User: The target is a nuclear receptor domain-containing protein from Clupeocephala: MSGYIPSYLDRDELCVVCGDKATGYHYRCITCEGCKGFFRRTIQKNLNPTYACKYEGKCVIDKVTRNQCQECRFKKCIAVGMATDSVLFVCSYQL

The starting design is a 63-residue minibinder: DPELEEILRMAKDDPELQAYVRRYVRIIRKALRSNNPEEQRLGRQIMRDLREFVIRKLREKAQ

Predicted complex (target, then binder):
């Protein structure tokens, strides 16, 4: 399952959050497994309130830097439209 | 596809949104052309999600 690349994705299709190789349509966006898992953990464990940018809230999020600022990574997930189909997203999004 | 063309027109005046939309339109077209019925269904779902996203972004910009 985790190694499958759907036929609707080119092999060079990129995650809309970080630009790593995309693996599918996850949480209403084309993402890599890393951003899929990051978004899921953040929502399921309500971690967003614990995130704080150590800089100016404008960190570059790419394949290399995405783990350097969790607040900016999550903000980008939201900005590109990542969402769940459930009430949990609404509760987490309301910060 | 008339719905995809409408979504593209909705984004015409916002270059960042237009680039985002064009990327998803390509993916939707591949999914709709798939021999796999589940991928065809997913293509229609992605199209609905994209329309909702574009409408929301346009409303945010219009404030």
């Amino acid at each position: 399952m985790s190694g499958y690349i759907p036929s609707y994705l080119d092999r060079d299709e990129l995650c809309v959050v970080c630009g790593d190789k995309a693996t599918g349509y996850h949480y209403r966006c084309i993402t890599c497994e890393g951003c899929k898992g990051f978004f899921r953990r953040t929502i399921q464990k309500n971690l967003n309130p614990t995130y704080a940018c150590k800089y100016e809230g404008k960190c570059v999020i790419d394949k290399v830097t995405r783990n350097q600022c969790q607040e900016c990574r999550f903000k980008k997930c939201i900005a590109v439209g990542m969402a769940t189909d459930s009430v949990l997203f609404v509760c987490s999004y309301q910060l | 596809d008339p719905e995809l063309e409408e979504i593209l027109r909705m984004a015409k005046d916002d270059p960042e949104l237009q680039a985002y939309v064009r990327r998803y339109v390509r993916i939707i077209r591949k999914a709709l052309r798939s021999n796999n019925p589940e991928e065809q269904r997913l293509g229609r779902q992605i199209m609905r999600d994209l329309r909702e996203f574009v409408i929301r972004k346009l409303r945010e910009k219009a404030q």

How does it sit?

Reply: Every structure and outcome here is computed, not measured. The binder uses its second and third helices. Its Tyr24, Ile27, Leu42 and Ile46 cover a hydrophobic patch around target Tyr8, Tyr25 and Ile30. Its Arg23, Arg26 and Lys30 face the target's acidic Asp10 and Glu13, while its Asp49 and Glu52 pair with target Arg28.

User: How would you describe the impact of the binder mutations I27R and K57Y?

Reply: Ile27 rests against target Tyr8, Leu9, Glu13 and Ile30, and binder Lys57 hydrogen-bonds to the backbone of target Ala79. The predicted impact is negative. The candidate has no reliable pose, perhaps because arginine brings charge into a largely nonpolar site.

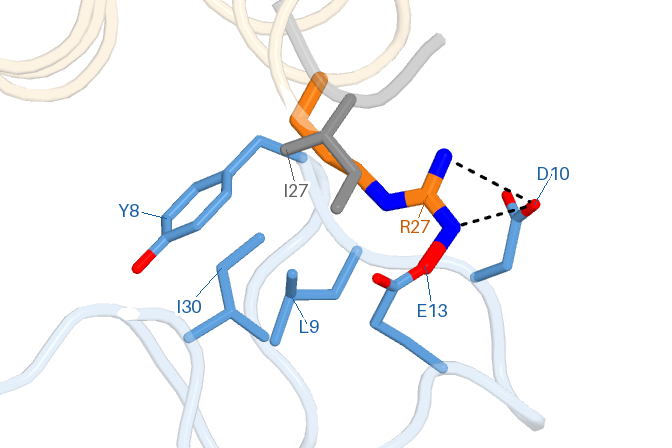
I27R, with the old side chain gray, the new one orange, and target Tyr8, Leu9, Glu13 and Ile30 blue. Each close-up shows one of several predicted models, with close polar atoms joined by dashes; the text goes by what most predictions agree on, which may be fewer bonds.

User: I'm thinking about I27M, I46D and K57L. Worth it?

Reply: Besides those same Ile27 and Lys57 contacts, this alters Ile46, which leans on target Tyr25. Probably not; binding is predicted to fall sharply. Placement is uncertain, but burying aspartate against an aromatic ring is a plausible cost.

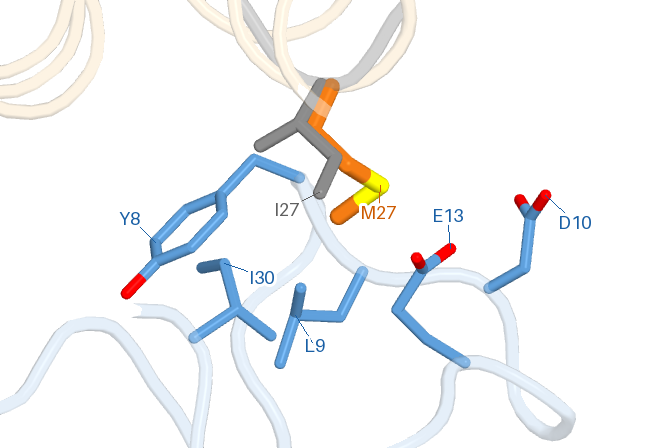
I27M, overlaid on the earlier pose, near target Tyr8, Leu9 and Ile30.

User: After Y24I and L42F, does the binder attach better?

Reply: Tyr24 touches target Val16, Tyr25 and Ile30, hydrogen-bonding to the last one's backbone; binder Leu42 meets target Tyr8 and Tyr25. The candidate is predicted to attach far less well, with no dependable pose. Isoleucine lacks tyrosine's hydroxyl, and phenylalanine may crowd the target's tyrosines.

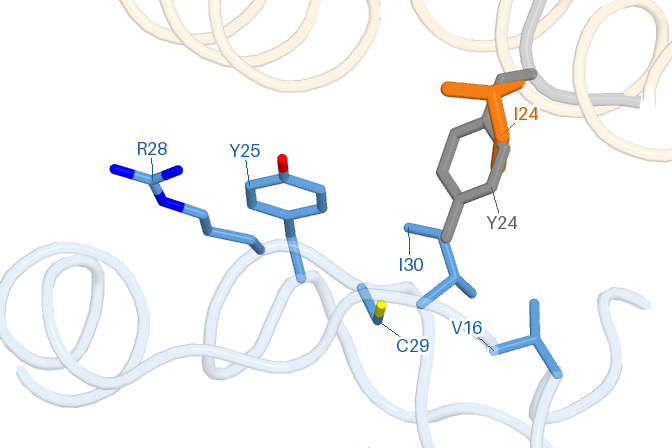
Y24I beside target Val16, Tyr25 and Ile30.

User: With Y24Q, K30R and E39K, does it become less sticky?

Reply: Tyr24 holds the hydrophobic patch, Lys30 contacts target Tyr8 and Asp10, and binder Glu39 hydrogen-bonds to target Tyr4 and Ser7. Much less sticky, the prediction says. No clear pose emerges; losing the ring or reversing the charge could be responsible.

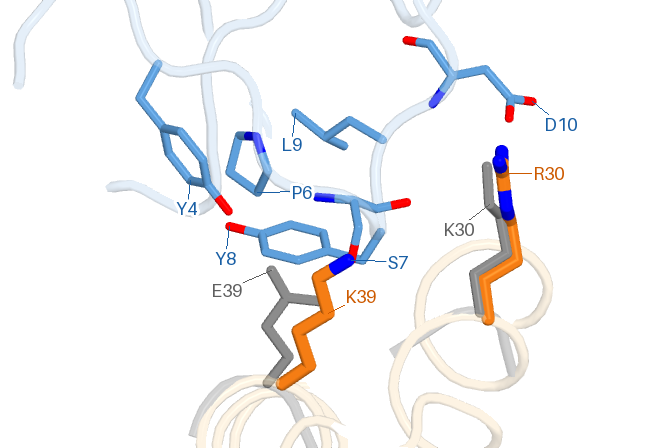
K30R and E39K, overlaid on the earlier pose, near target Tyr4, Ser7 and Asp10.

User: Is K30R with F53S an upgrade?

Reply: Lys30 forms a salt bridge with target Asp10, and binder Phe53 covers target Val80 and Gly81. It is a predicted upgrade and becomes the current lead. Arg30 keeps the bridge and adds hydrogen bonds to the backbone of target Ser7 and Leu9, while binder Ser53 makes no lasting contact. Arginine's extra donors may help, but neither mutation is tested alone.

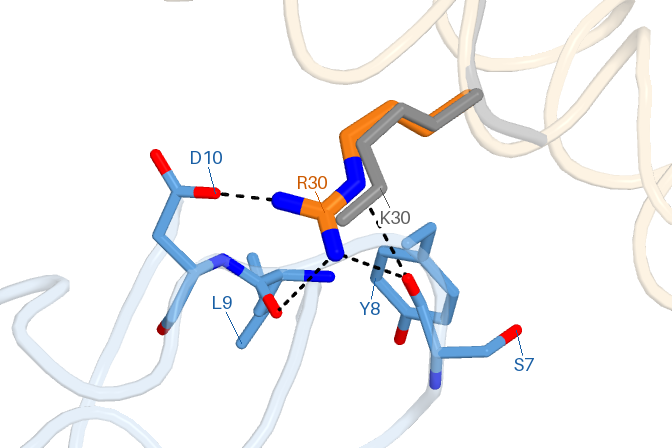
K30R, with the old binder overlaid on the new pose, near target Ser7, Leu9 and Asp10.

User: What impact do R30K and I46W have?

Reply: Arg30 makes those backbone bonds, and Ile46 touches target Tyr25. The expected impact is strongly negative, with no trustworthy pose. Since lysine fits in the starting design, tryptophan's bulk is the likelier problem.

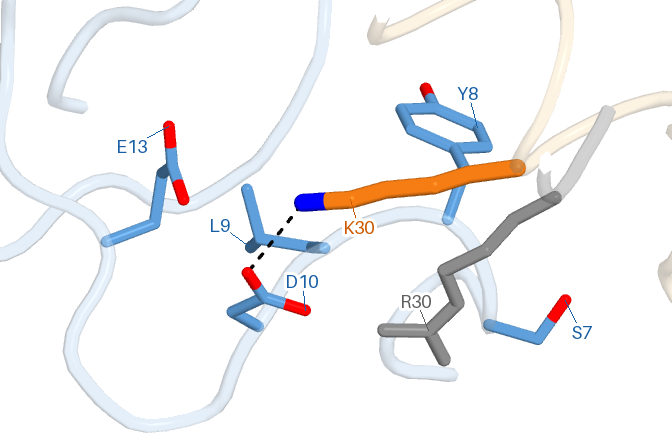
R30K beside target Ser7, Tyr8 and Asp10.

User: Are A31V and L42Q worth making?

Reply: Ala31 and Leu42 both lie against target Tyr8. Probably not; a large loss of binding is predicted. The pose is unresolved, though polar glutamine may cover that ring poorly and valine may crowd it.

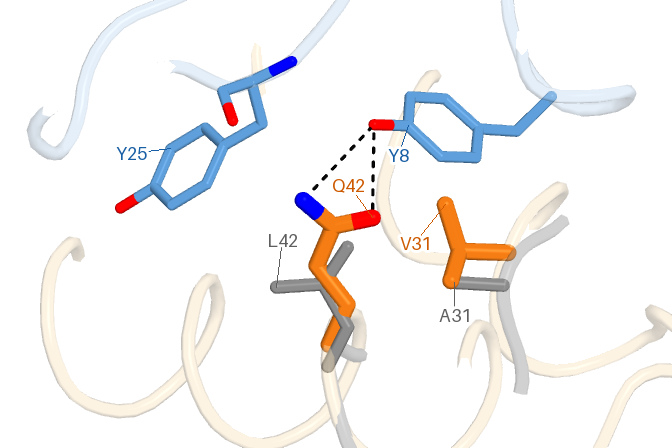
L42Q and A31V near target Tyr8 and Tyr25.

User: Does it attach better after V21A, R33A and E38G?

Reply: None of the original residues steadily touches the target. It is expected to attach about as before, so the current lead stays. The replacements also stay out of the interface, which probably explains it.

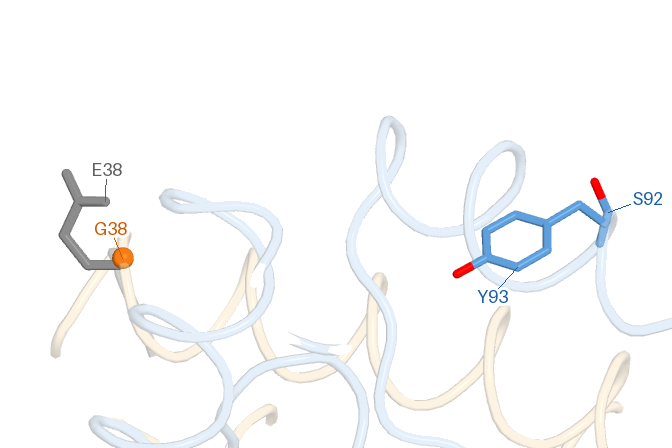
E38G with target Ser92 and Tyr93.

User: Is it less sticky with R30K and E38R?

Reply: Arg30 bonds to the target's backbone, while Glu38 has no regular partner. It is modelled as about equally sticky, and neither mutation is kept. Lys30 loses the backbone bonds but retains target Tyr8 and Asp10, suggesting that packing and positive charge matter more here.

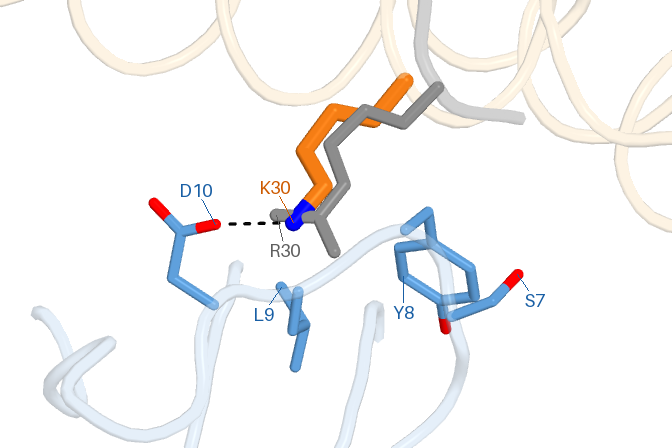
R30K next to target Tyr8, Leu9 and Asp10.

User: Is E38M with L42F an upgrade?

Reply: Glu38 has no lasting contact, and Leu42 sits against target Tyr8. No, a large downgrade is predicted, and the binder's placement is uncertain. Position 38 has tolerated glycine and arginine, while both candidates with Phe42 fare badly, so the ring is probably too bulky for this spot.

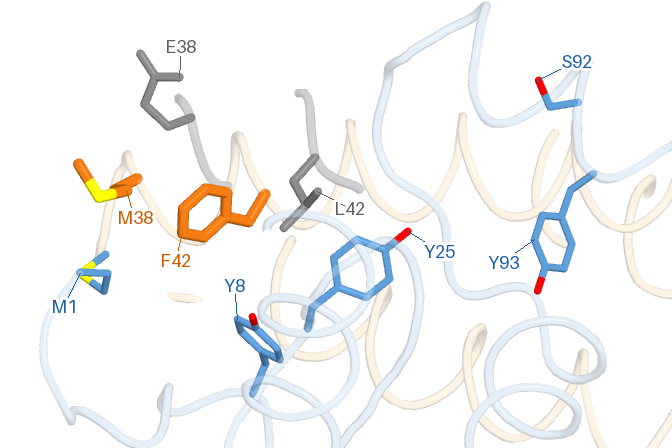
L42F and E38M with target Tyr8, Tyr25, Ser92 and Tyr93.

User: How would you describe the impact of L32M, L42V and Q45R?

Reply: Of the three, only Leu42 has a steady contact, with target Tyr8. The predicted impact is positive, and all three carry forward. Val42 meets target Tyr8 and Tyr25, binder Arg45 grazes the latter, and binder Met32 stays free. Binder Glu39 gains contacts with target Pro6 and Ser7 while helix 2 loses some of its own, so no single cause stands out.

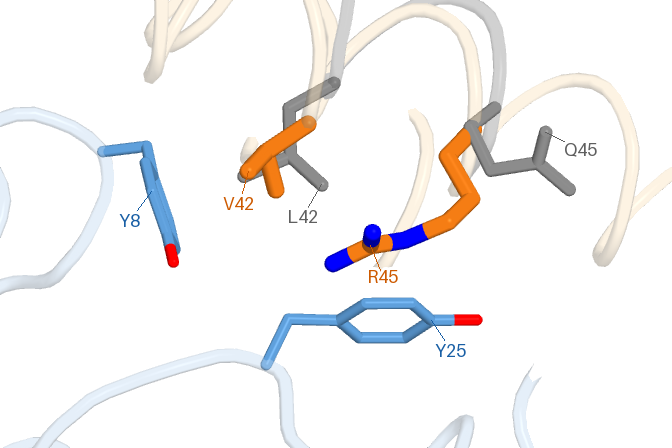
L42V and Q45R beside target Tyr8 and Tyr25.

User: What about Y20L, I46M and S53F? Worth it?

Reply: In the current lead, Tyr20 has no regular partner, Ile46 leans on target Tyr25, and binder Ser53 only brushes target Arg28. Probably, yes. A gain in binding is predicted, and this becomes the current lead. Met46 reaches both target Tyr8 and Tyr25, binder Phe53 again covers target Val80 and Gly81, and binder Leu20 skims target Val16. Binder Tyr24 also regains its hold on target Ile30. Wider hydrophobic coverage is a plausible reason, though the credit cannot be divided.

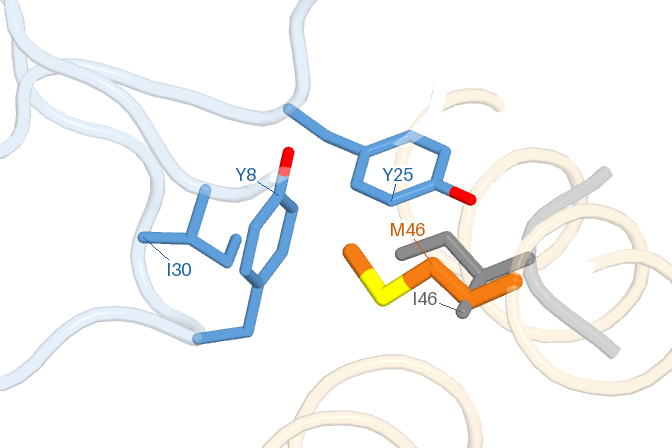
I46M near target Tyr8, Tyr25 and Ile30.

User: After R30H, A31V and R45N, does it attach better?

Reply: Arg30 and Ala31 both touch target Tyr8, and the arginine bridges to target Asp10; binder Arg45 lightly meets target Tyr25 and Asp85. No, it is predicted to attach far less well. His30 and Val31 still touch target Tyr8, and binder Asn45 grazes target Tyr25, but the salt bridge is gone and binder Ile27 loses target Tyr8 and Leu9. Mostly neutral histidine likely pairs poorly with aspartate, and valine may nudge the helix away.

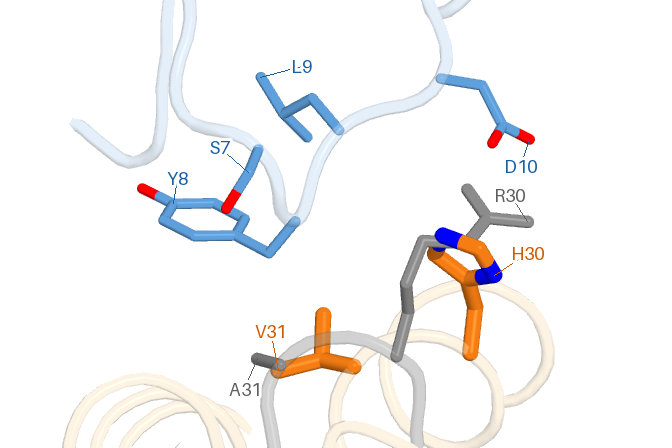
R30H and A31V near target Tyr8, Leu9 and Asp10.

User: With N35G and V42L, does it become less sticky?

Reply: Asn35 lies in a binder loop without a target partner, and Val42 touches target Tyr8 and Tyr25. No, it is computed to be stickier, and both mutations join the current lead. Leu42 meets the same tyrosines, and Gly35 stays free. Binder Arg56 gains a hydrogen bond to the backbone of target Ile78, and binder Tyr24 meets target Tyr25, although binder Ala31 and Glu39 lose contacts. Leucine may fill the space better, or glycine may ease the turn between the helices.

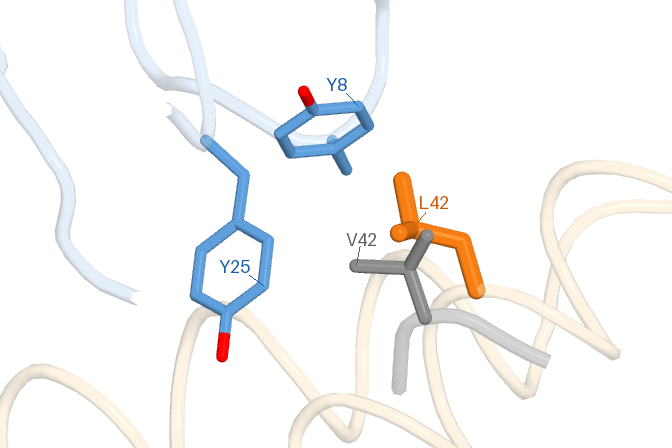
V42L beside target Tyr8 and Tyr25.

User: Is R30D with E52A an upgrade?

Reply: Both old residues form salt bridges, Arg30 with target Asp10 and binder Glu52 with target Arg28. No, the prediction is a steep downgrade. Asp30 keeps only its contact with target Tyr8, and binder Ala52 has no partner. Both bridges vanish, and the new aspartate probably repels target Asp10, though the two costs cannot be separated.

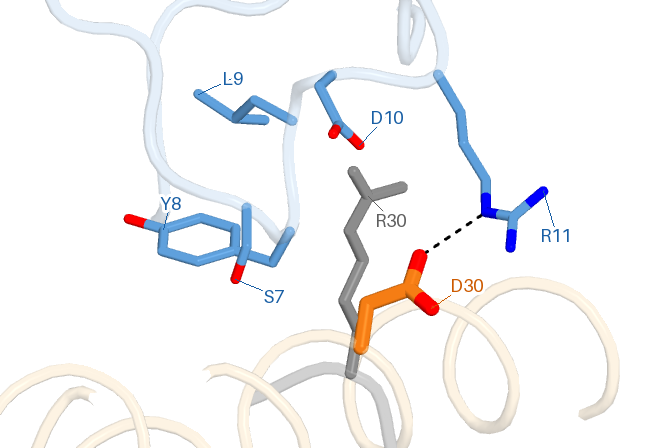
R30D near target Ser7, Tyr8 and Asp10.

User: What is the impact of L20R, R30K and M46I?

Reply: Leu20 rests on target Val16, binder Arg30 contacts target Ser7, Tyr8 and Asp10, and binder Met46 spans target Tyr8 and Tyr25. Strongly negative, by the prediction. Arg20 trades its packing for a hydrogen bond to the backbone of target Val80, binder Lys30 loses target Ser7, and binder Ile46 reaches only target Tyr25, which binder Leu42 no longer touches. Lysine at 30 is tolerated in an earlier candidate, so thinner hydrophobic packing seems the likelier cause.

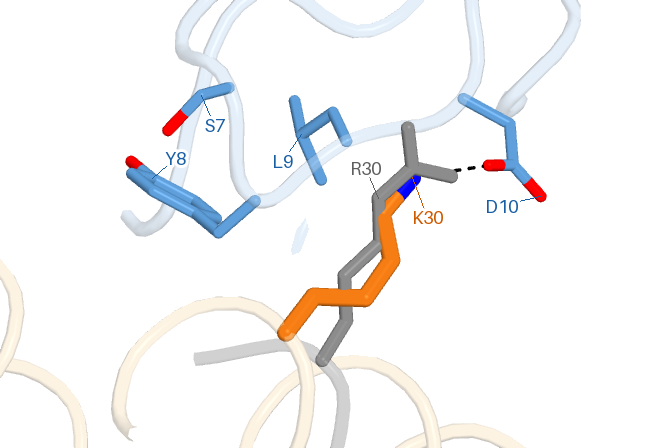
R30K with target Ser7, Tyr8 and Asp10.

User: I'm thinking about F53V and E60Q. Worth it?

Reply: Phe53 covers target Val80 and Gly81, while binder Glu60 has no consistent contact. Probably not; binding is predicted to drop sharply. Neither new residue holds the target, and binder Arg56 and Lys57 lose their backbone bonds to target Ile78 and Ala79. Binder Leu20 also leaves target Val16. Valine may be too short to anchor this end of the helix. Serine at 53 is part of an earlier gain, however, so the ring's value probably depends on the rest of the interface.

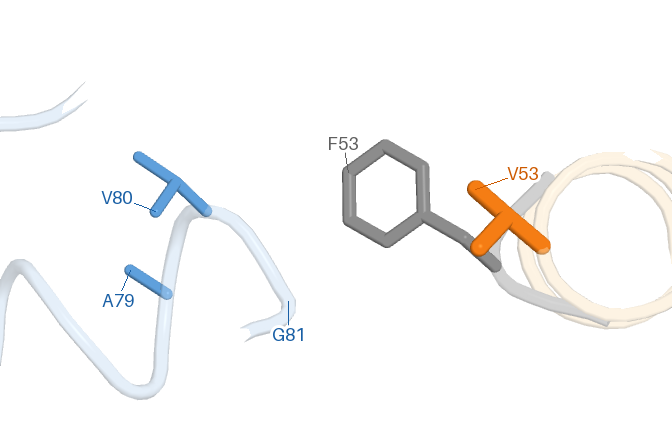
F53V near target Ala79, Val80 and Gly81.

User: Which design comes out best overall?

Reply: The candidate that adds N35G and V42L: DPELEEILRMAKDDPELQALVRRYVRIIRRAMRSGNPEEQRLGRRMMRDLREFVIRKLREKAQ

It differs from the start by Y20L, K30R, L32M, N35G, Q45R and I46M, with Leu42 and Phe53 restored. It is predicted to bind far better than the starting design, and its interface is modelled with confidence.

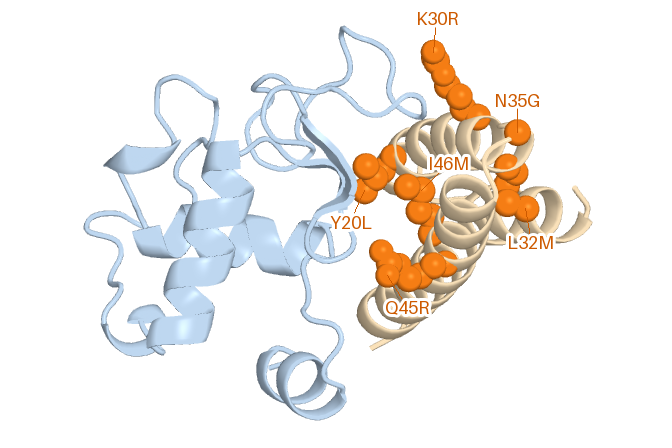
The final complex, with the target pale blue, the binder pale orange, and side chains that differ from the start as orange spheres.

User: So what does this target want from a binder?

Reply: The predictions favor a hydrophobic center of binder Tyr24, Ile27, Leu42 and Met46 over target Tyr8, Tyr25 and Ile30. Valine also serves at 42. Beside that, binder Leu20 covers target Val16, and binder Phe53 covers target Val80 and Gly81, with binder Arg56 and Lys57 bonding to the nearby backbone.

Around the rim they favor matched charges: basic residues at binder positions 23, 26 and 30 facing target Asp10 and Glu13, and acidic ones at binder positions 49 and 52 facing target Arg28. Binder Glu39 adds a hydrogen bond to target Ser7.

They disfavor candidates with aromatic or polar residues at binder positions 42 or 46, replacements for Tyr24 or Ile27, valine at 31 or 53, or no positive charge at 30. Every candidate combines mutations, so each of these preferences is an inference.